# Side-chain replacements in a minibinder against a sigma-70 factor

The target is an RNA polymerase sigma-70 factor from Cytophagales.

Target sequence: MFRAKKRPFDLEEVLSGCLKNRQSAQKTLYEKYYGFAKNISLRYASGHDEAVEMVNDGFMKIFTKISMYDPNQSFDAWFKTVMVRSCIDYYRKNHKKVAFVDVDELHYLAYDDQLLERISAEEIIELIQNLPPAYRTVFSLYVVEGYSHAEIGKMLGINEGTSRSNLAKARMKMQEMVKIYVSDQNDYRNV

Starting binder sequence: MDDDDDEELSSLSSAIKDLESGESPDFREVFKKFFDFSSLFSFGKKDVPFIFSKVVLAYLFKPP

A model of the two together, with the target as the first chain:
Amino acid sequence: MFRAKKRPFDLEEVLSGCLKNRQSAQKTLYEKYYGFAKNISLRYASGHDEAVEMVNDGFMKIFTKISMYDPNQSFDAWFKTVMVRSCIDYYRKNHKKVAFVDVDELHYLAYDDQLLERISAEEIIELIQNLPPAYRTVFSLYVVEGYSHAEIGKMLGINEGTSRSNLAKARMKMQEMVKIYVSDQNDYRNV
Amino acid sequence: MDDDDDEELSSLSSAIKDLESGESPDFREVFKKFFDFSSLFSFGKKDVPFIFSKVVLAYLFKPP
């Protein structure tokens, strides 16, 4: 049986309330967009606790910058841009030293459709969280957000060559972690 | 709740197929042109997590 929603979300009304610093509108926006913000933040965080911190930092910036949103542009795109930049700011503030991890031997793993059955999107995100922060940040910006190396360089304050190098190392480490993860599933660790 | 972007998802699936065959020059252009993964993924489109996995794994294990 279909159940109608009690209160349809009205973005324009909520944004108007946020512009006036109304706490009820801010709460409504937070609740509606929390999942989106957390999905973004999980790709930049080392785990769930850090992702929640990034979400909350990001919402503070959303509320303080909401007057800069151009209504002729997608709010979701603007929101994502502010959240991603907030995650980058968090990264730069909390990870000043870059730790590089050598990539050990890489056992081959061919791409095929059966690989898709052995690892989920959520498990891939968990592997991204296990990357060193510098590798994770470039990987997420390039592969998931679609920024060029030139754009990443400007966002992170690194040159393009460093962005390319970090991505290559991130890719190699991700390949290794996927191989290990898929191999370990033969231990009958279900549920 | 329904998919209100079936044509966009079909276009994304076609573009992924082109990327997998090596006909597209850059998977970034495919996704930046058609969809915002975070928006689709976060708002509960049923096929988006599978498509996300397919693209990431293709990136990881296909030749550069």
């Amino acid at each position: 049986m279909f159940r109608a929603k009690k209160r349809p979300f009205d973005l324009e009304e909520v944004l108007s309330g946020c512009l006036k610093n109304r706490q009820s509108a801010q709460k409504t926006l937070y609740e509606k967009y929390y999942g989106f913000a957390k999905n973004i933040s999980l790709r930049y965080a080392s785990g769930h606790d850090e992702a929640v911190e990034m979400v909350n930092d990001g919402f503070m910036k959303i509320f303080t910058k909401i007057s800069m949103y151009d209504p002729n542009q997608s709010f979701d795109a603007w929101f994502k841009t502010v959240m991603v930049r907030s995650c980058i700011d968090y990264y730069r503030k909390n990870h000043k030293k870059v730790a590089f991890v050598d990539v050990d031997e890489l056992h081959y793993l061919a791409y095929d459709d059966q690989l898709l059955e052995r690892i989920s999107a959520e498990e891939i995100i968990e592997l991204i969280q296990n990357l060193p922060p510098a590798y994770r940040t470039v990987f997420s910006l390039y592969v998931v957000e679609g920024y060029s190396h030139a754009e990443i360089g400007k966002m992170l304050g690194i040159n393009e060559g460093t962005s390319r190098s970090n991505l290559a190392k991130a890719r190699m480490k991700m390949q290794e972690m996927v191989k290990i993860y898929v191999s370990d599933q033969n231990d009958y660790r279900n549920v | 709740m329904d998919d209100d972007d079936d044509e966009e998802l079909s276009s994304l699936s076609s573009a992924i197929k082109d990327l997998e065959s090596g006909e597209s020059p850059d998977f970034r252009e495919v996704f930046k042109k058609f969809f915002d993964f975070s928006s689709l993924f976060s708002f509960g489109k049923k096929d988006v997590p599978f498509i996300f996995s397919k693209v990431v794994l293709a990136y990881l294990f296909k030749p550069p």

All structures and binding changes described here come from a computational model of the interface and are not measurements.

## Lys62Tyr

The first variant puts tyrosine in place of binder Lys62, a loop residue that rests against target Tyr111 and hydrogen-bonds through its backbone to target Arg171. Lys62Tyr is predicted to be neutral for binding.

The tyrosine only grazes Arg171, and binder Arg28 loses its packing against target Tyr142. These contacts appear dispensable in this setting. The starting design remains the parent sequence.

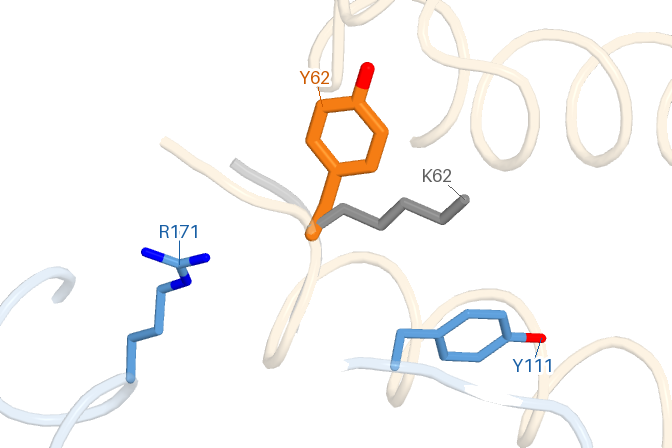
Lys62Tyr beside target Tyr111 and Arg171, with the old side chain in gray, the new one in orange and target residues in blue. Here and below, any dashes link polar atoms that lie close in one sampled model; only those that persist from model to model count as bonds in the text.

## Pro64Asn

Pro64, the binder's last residue, just brushes target Arg171. When Pro64Asn is introduced into the parent sequence, predicted binding holds steady.

The asparagine finds no lasting partner, while binder Phe41 and Ser42 lose contact with target Asn39 and Phe36, respectively. A chain end so loosely engaged probably contributes little. Proline stays.

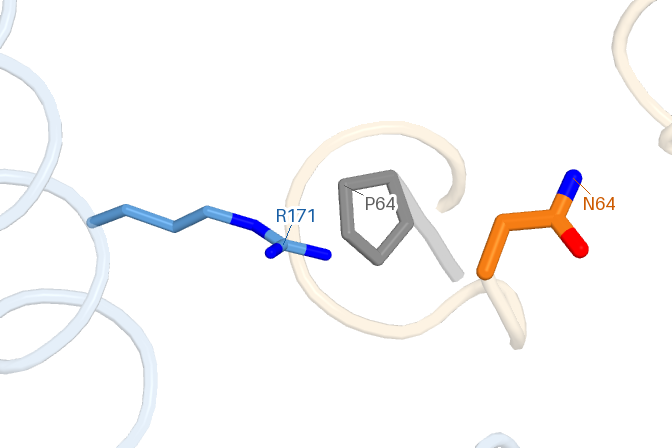
Pro64Asn near target Arg171.

## Leu57Phe

Leu57, on the binder's third helix, lies against a hydrophobic patch of target Tyr111, Leu115, Leu116, Ile119 and Ile124. Introducing Leu57Phe leaves the computed affinity about the same.

The ring keeps the aliphatic partners and trades Tyr111 for target Val178, while binder Phe50 leaves Leu116. One hydrophobic arrangement seems to substitute for another, and leucine is retained.

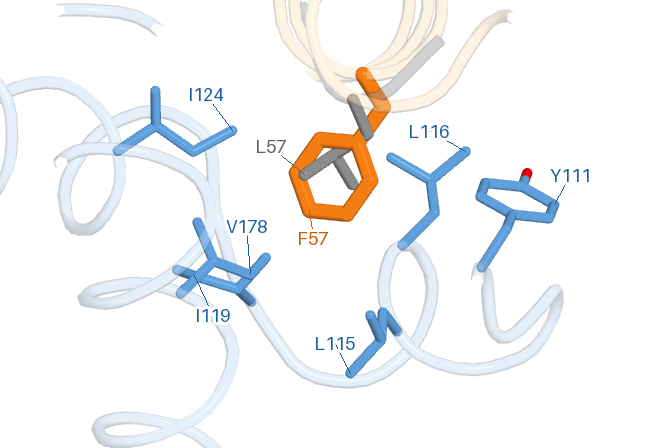
Leu57Phe with target Tyr111, Leu115, Leu116, Ile119, Ile124 and Val178.

## Phe27Glu

Phe27, on the binder's second helix, has no consistent contact with the target. Phe27Glu is predicted to be favorable for binding.

The glutamate packs against target Tyr142 and hydrogen-bonds to it. Binder Phe31 also settles against Tyr142, and binder Phe43 meets target Lys32, although binder Lys62 now sits near the like charge of target Arg171. A carboxylate is a good acceptor for a tyrosine hydroxyl, so the gain plausibly comes from giving an idle position a polar partner. This variant becomes the parent sequence.

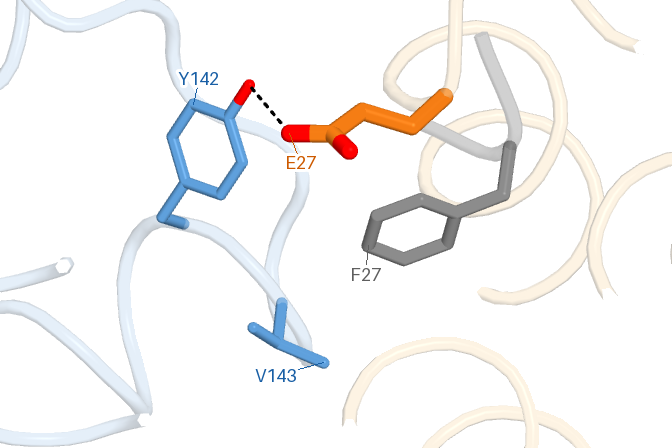
Phe27Glu beside target Tyr142 and Val143.

## Glu20Val

Glu20, on the binder's first helix, makes only glancing contact with target Tyr111. With Glu20Val in the parent sequence, modelled binding is essentially unchanged.

The valine packs against Tyr111, as does binder Leu57. A little more hydrophobic contact at this edge of the interface apparently counts for little, and the replacement is not carried forward.

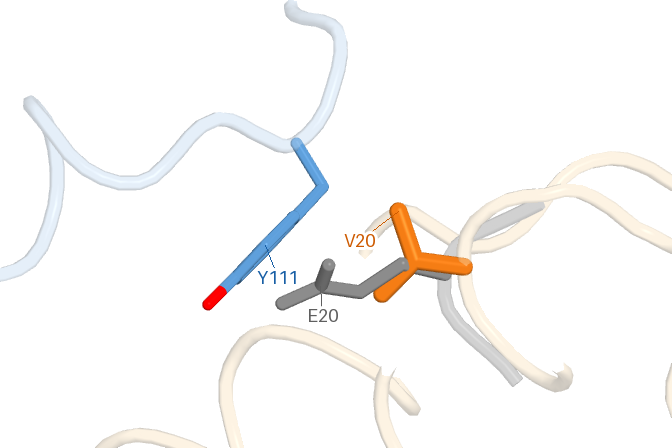
Glu20Val next to target Tyr111.

## Ser38Glu

Ser38, on the binder's second helix, hydrogen-bonds to target Lys80. Introducing Ser38Glu increases the predicted affinity for the target.

The longer, negatively charged side chain forms salt bridges with target Arg43 and Lys80 and lies against target Phe36. Binder Phe34 gains contact with target Val144, and binder Ser39 with target Ala77. The glutamate also approaches target Glu145, but attraction to the basic residues probably outweighs that repulsion. The parent sequence now carries Phe27Glu/Ser38Glu.

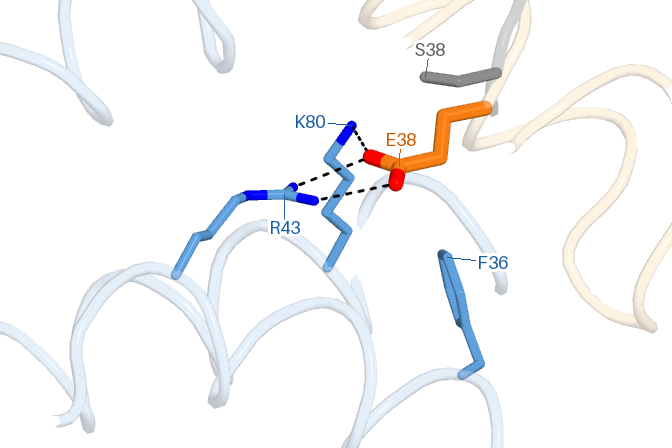
Ser38Glu with target Phe36, Arg43 and Lys80.

## Phe61Tyr

Phe61, on the binder's third helix, contacts target Leu109, Tyr111, Leu115, Gln175 and Val178. Phe61Tyr is expected to be neutral for binding.

The tyrosine keeps these partners except Gln175. Binder Lys62 regains its backbone hydrogen bond to target Arg171, while binder Leu57 loses target Ile119. The shared ring likely does the work, since the added hydroxyl finds no hydrogen bond with the target. Phenylalanine is kept.

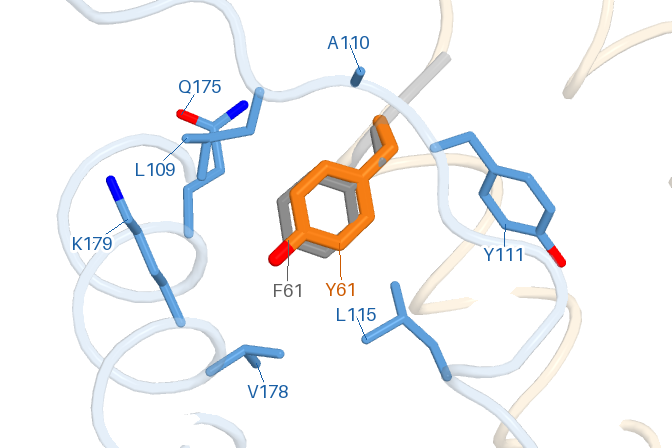
Phe61Tyr among target residues including Leu109, Tyr111, Leu115, Gln175 and Val178.

## Phe52Trp

Phe52, on the binder's third helix, nestles among target Ala121, Ile124, Ile125 and Val144. When Phe52Trp enters the parent sequence, predicted binding declines sharply.

The tryptophan keeps those neighbors and reaches target Ile128, but other pairs separate: binder Phe34 from target Val144, binder Glu38 from target Phe36, and binder Val56 from target Ile124. The indole may be too bulky for the pocket, gaining local contact while wedging the surrounding surfaces apart. The variant is discarded.

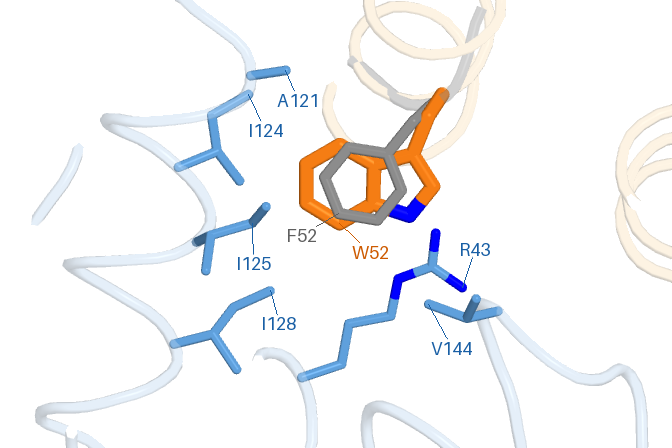
Phe52Trp with target Arg43, Ala121, Ile124, Ile125, Ile128 and Val144.

## Phe43Tyr

Phe43, on the binder's second helix, leans on target Lys32 and Tyr33. Introducing Phe43Tyr raises the computed affinity for the target.

The tyrosine itself has no stable target contact. Instead, binder Phe41 takes over Lys32 and Tyr33 and also packs against target Phe36, which binder Ser42 releases. The benefit seems indirect: the more polar ring may favor a local arrangement that seats Phe41 better. The parent sequence becomes Phe27Glu/Ser38Glu/Phe43Tyr.

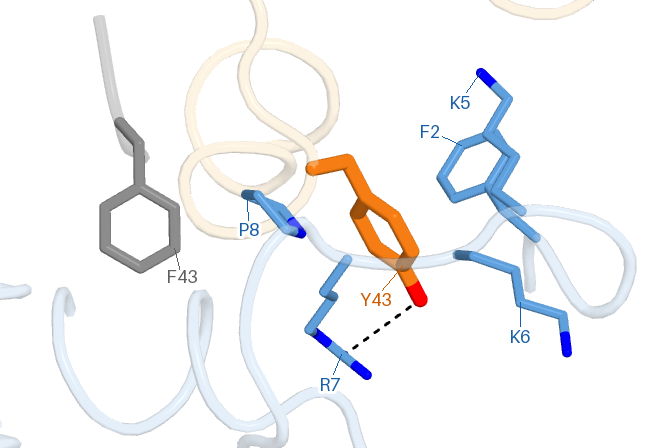
Phe43Tyr, with the old binder laid onto the new pose and target Phe2, Lys5, Lys6, Arg7 and Pro8 drawn.

## Arg28Met

Arg28, on the binder's second helix, packs against target Tyr142 and Ser148, hydrogen-bonds to the backbone of target Gly146 and forms a salt bridge with target Glu151. Arg28Met is predicted to be unfavorable for binding.

Methionine lies along target Tyr142, Gly146 and Tyr147, but it has neither a charge nor a side-chain hydrogen-bond donor. Packing alone apparently cannot make up for the guanidinium group's polar interactions, so arginine stays.

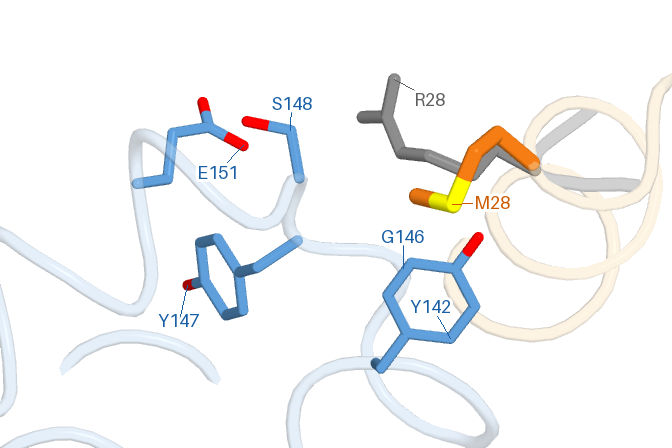
Arg28Met with target Tyr142, Gly146, Tyr147, Ser148 and Glu151.

## Phe41Leu

Binder Phe41 now sits against target Lys32, Tyr33 and Phe36, with a backbone hydrogen bond to target Asp76. When Phe41Leu is introduced, modelled binding to the target weakens.

Leucine holds none of these contacts steadily, and binder Ser42 loses its own backbone hydrogen bond to Asp76. A broad, flat ring is probably needed to span this aromatic patch and hold the adjacent backbone in place. The parent sequence keeps Phe41.

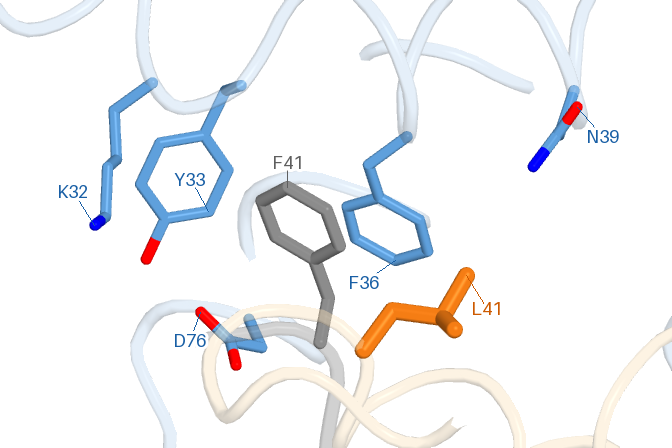
Phe41Leu near target Lys32, Tyr33, Phe36, Asn39 and Asp76.

## Leu57Phe in the current parent sequence

Binder Leu57 at this stage touches target Leu115, Leu116, Ile119 and Ile124. Introducing Leu57Phe here leaves the predicted affinity essentially unchanged.

The ring preserves those contacts and again extends to target Val178. Agreement across both backgrounds suggests that this patch accommodates either hydrophobic shape without rewarding the extra size. Leucine remains.

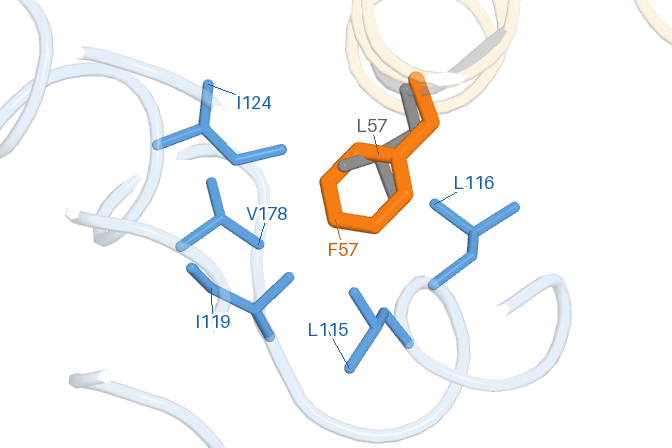
Leu57Phe with target Leu115, Leu116, Ile119, Ile124 and Val178.

## Tyr59Phe

Tyr59, on the binder's third helix, packs against target Phe139, Val143, Leu167 and Arg171, and its backbone hydrogen-bonds to Arg171. Tyr59Phe is computed to be neutral for binding.

Phenylalanine reproduces all of these interactions. Because the hydrogen bond belongs to the backbone, removing the hydroxyl leaves it intact, and the ring seems sufficient for the packing. The parent sequence is unchanged.

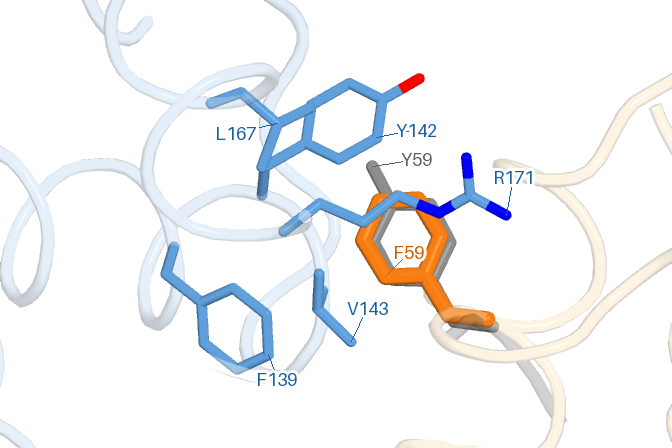
Tyr59Phe with target Phe139, Tyr142, Val143, Leu167 and Arg171.

## Lys62Tyr in the current parent sequence

Binder Lys62 now lies close to target Arg171, with both side chains positively charged. When Lys62Tyr is introduced into this background, predicted binding falls steeply.

The tyrosine hardly reaches Arg171, and the binder shifts on the target. Binder Leu60 gains packing against target Gln175, but binder Glu27 stops packing on target Tyr142, and the salt bridges from binder Arg28 to target Glu151 and from binder Glu38 to target Arg43 break.

These losses probably outweigh any relief of charge repulsion, though the local contacts do not explain the shift. The same replacement was neutral in the starting design, so its effect appears to depend on the background. Lysine is retained.

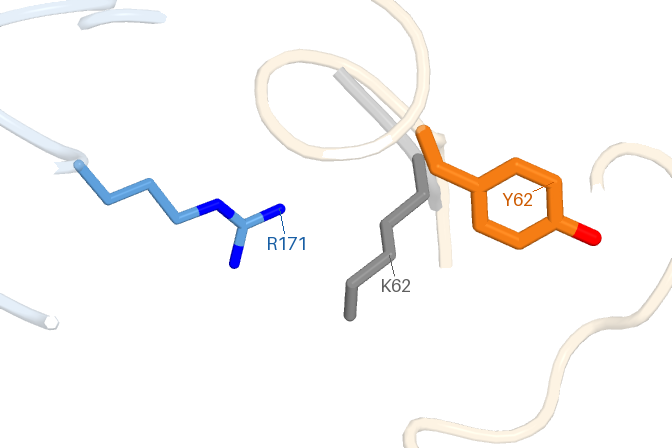
Lys62Tyr beside target Arg171.

## Ser53Lys

Ser53, on the binder's third helix, hydrogen-bonds to the backbone of target Ala121. With Ser53Lys introduced, the expected affinity stays about the same.

The lysine hydrogen-bonds instead to the backbones of target Leu116 and Ile119, and lies along target Leu116, Ser120, Ala121 and Ile124. The cost of immobilizing and partly burying a flexible, charged side chain may cancel the added contact. Serine stays.

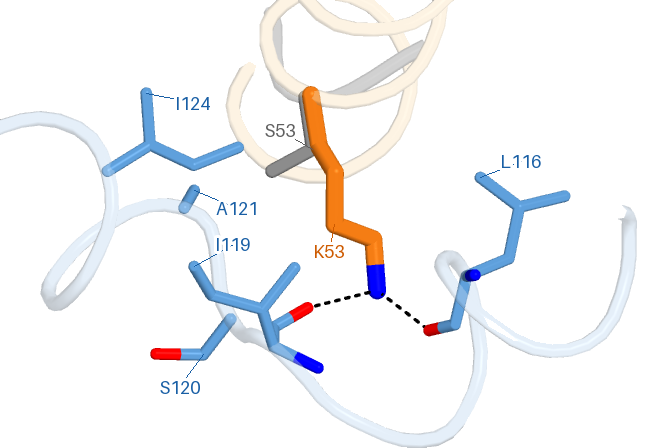
Ser53Lys with target Leu116, Ile119, Ser120, Ala121 and Ile124.

## Phe34Tyr

Phe34, on the binder's second helix, rests on target Val144. Phe34Tyr is predicted to be strongly unfavorable for binding.

The tyrosine has no persistent target contact, and binder Ser42 loses a hydrogen bond to target Asp76. A hydroxyl may fit poorly in this nonpolar spot, although the contact changes are modest for so large a drop. The variant is not kept.

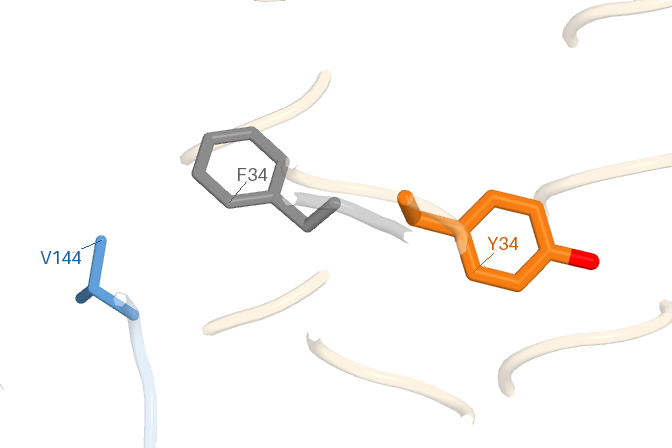
Phe34Tyr near target Val144.

## The resulting design

The best design carries Phe27Glu/Ser38Glu/Phe43Tyr. Its predicted binding is far better than that of the starting design, and its interface is modelled with confidence.

Final binder sequence: MDDDDDEELSSLSSAIKDLESGESPDEREVFKKFFDFESLFSYGKKDVPFIFSKVVLAYLFKPP

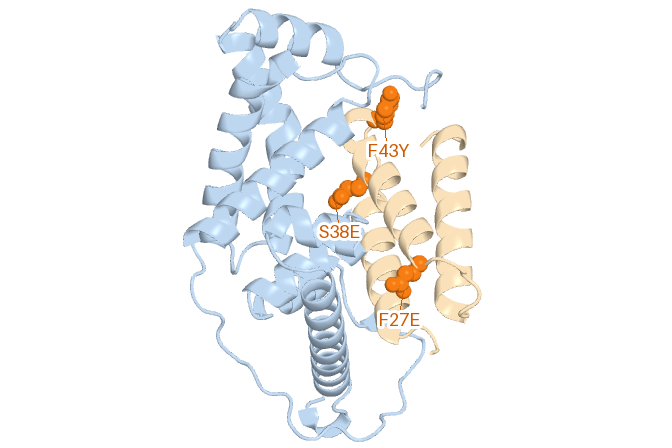
The final complex, with the target in pale blue, the binder in pale orange and the side chains that differ from the start as orange spheres.

## What this target wants from a binder

The predictions favor matched polar side chains along the binder's second helix: glutamate at 27 for target Tyr142, arginine at 28 for target Glu151 and the Gly146 backbone, and glutamate at 38 for target Arg43 and Lys80. On the same helix, they favor phenylalanine at 34 against target Val144 and at 41 against target Lys32, Tyr33 and Phe36. Tyrosine is preferred at 43, apparently for its effect on Phe41.

The third helix supplies a hydrophobic face, with binder Phe52 fitted among target Ala121, Ile124, Ile125 and Val144. Binder position 57 accepts leucine or phenylalanine, and positions 59 and 61 accept phenylalanine or tyrosine. Binder Leu60 packs against target Phe139 and Met174 and hydrogen-bonds through its backbone to target Arg171 and Gln175, but its side-chain preference is untested.

The predictions argue against enlarging Phe52 to tryptophan, shrinking Phe41 to leucine, adding a hydroxyl to Phe34, exchanging Arg28 for methionine, or placing tyrosine at 62 in the improved background. Extra contact alone, as at binder positions 20, 53 and 57, brings no predicted gain. The favored replacements give a side chain a complementary partner or appear to help a neighbor sit better, while preserving most of the surrounding interface.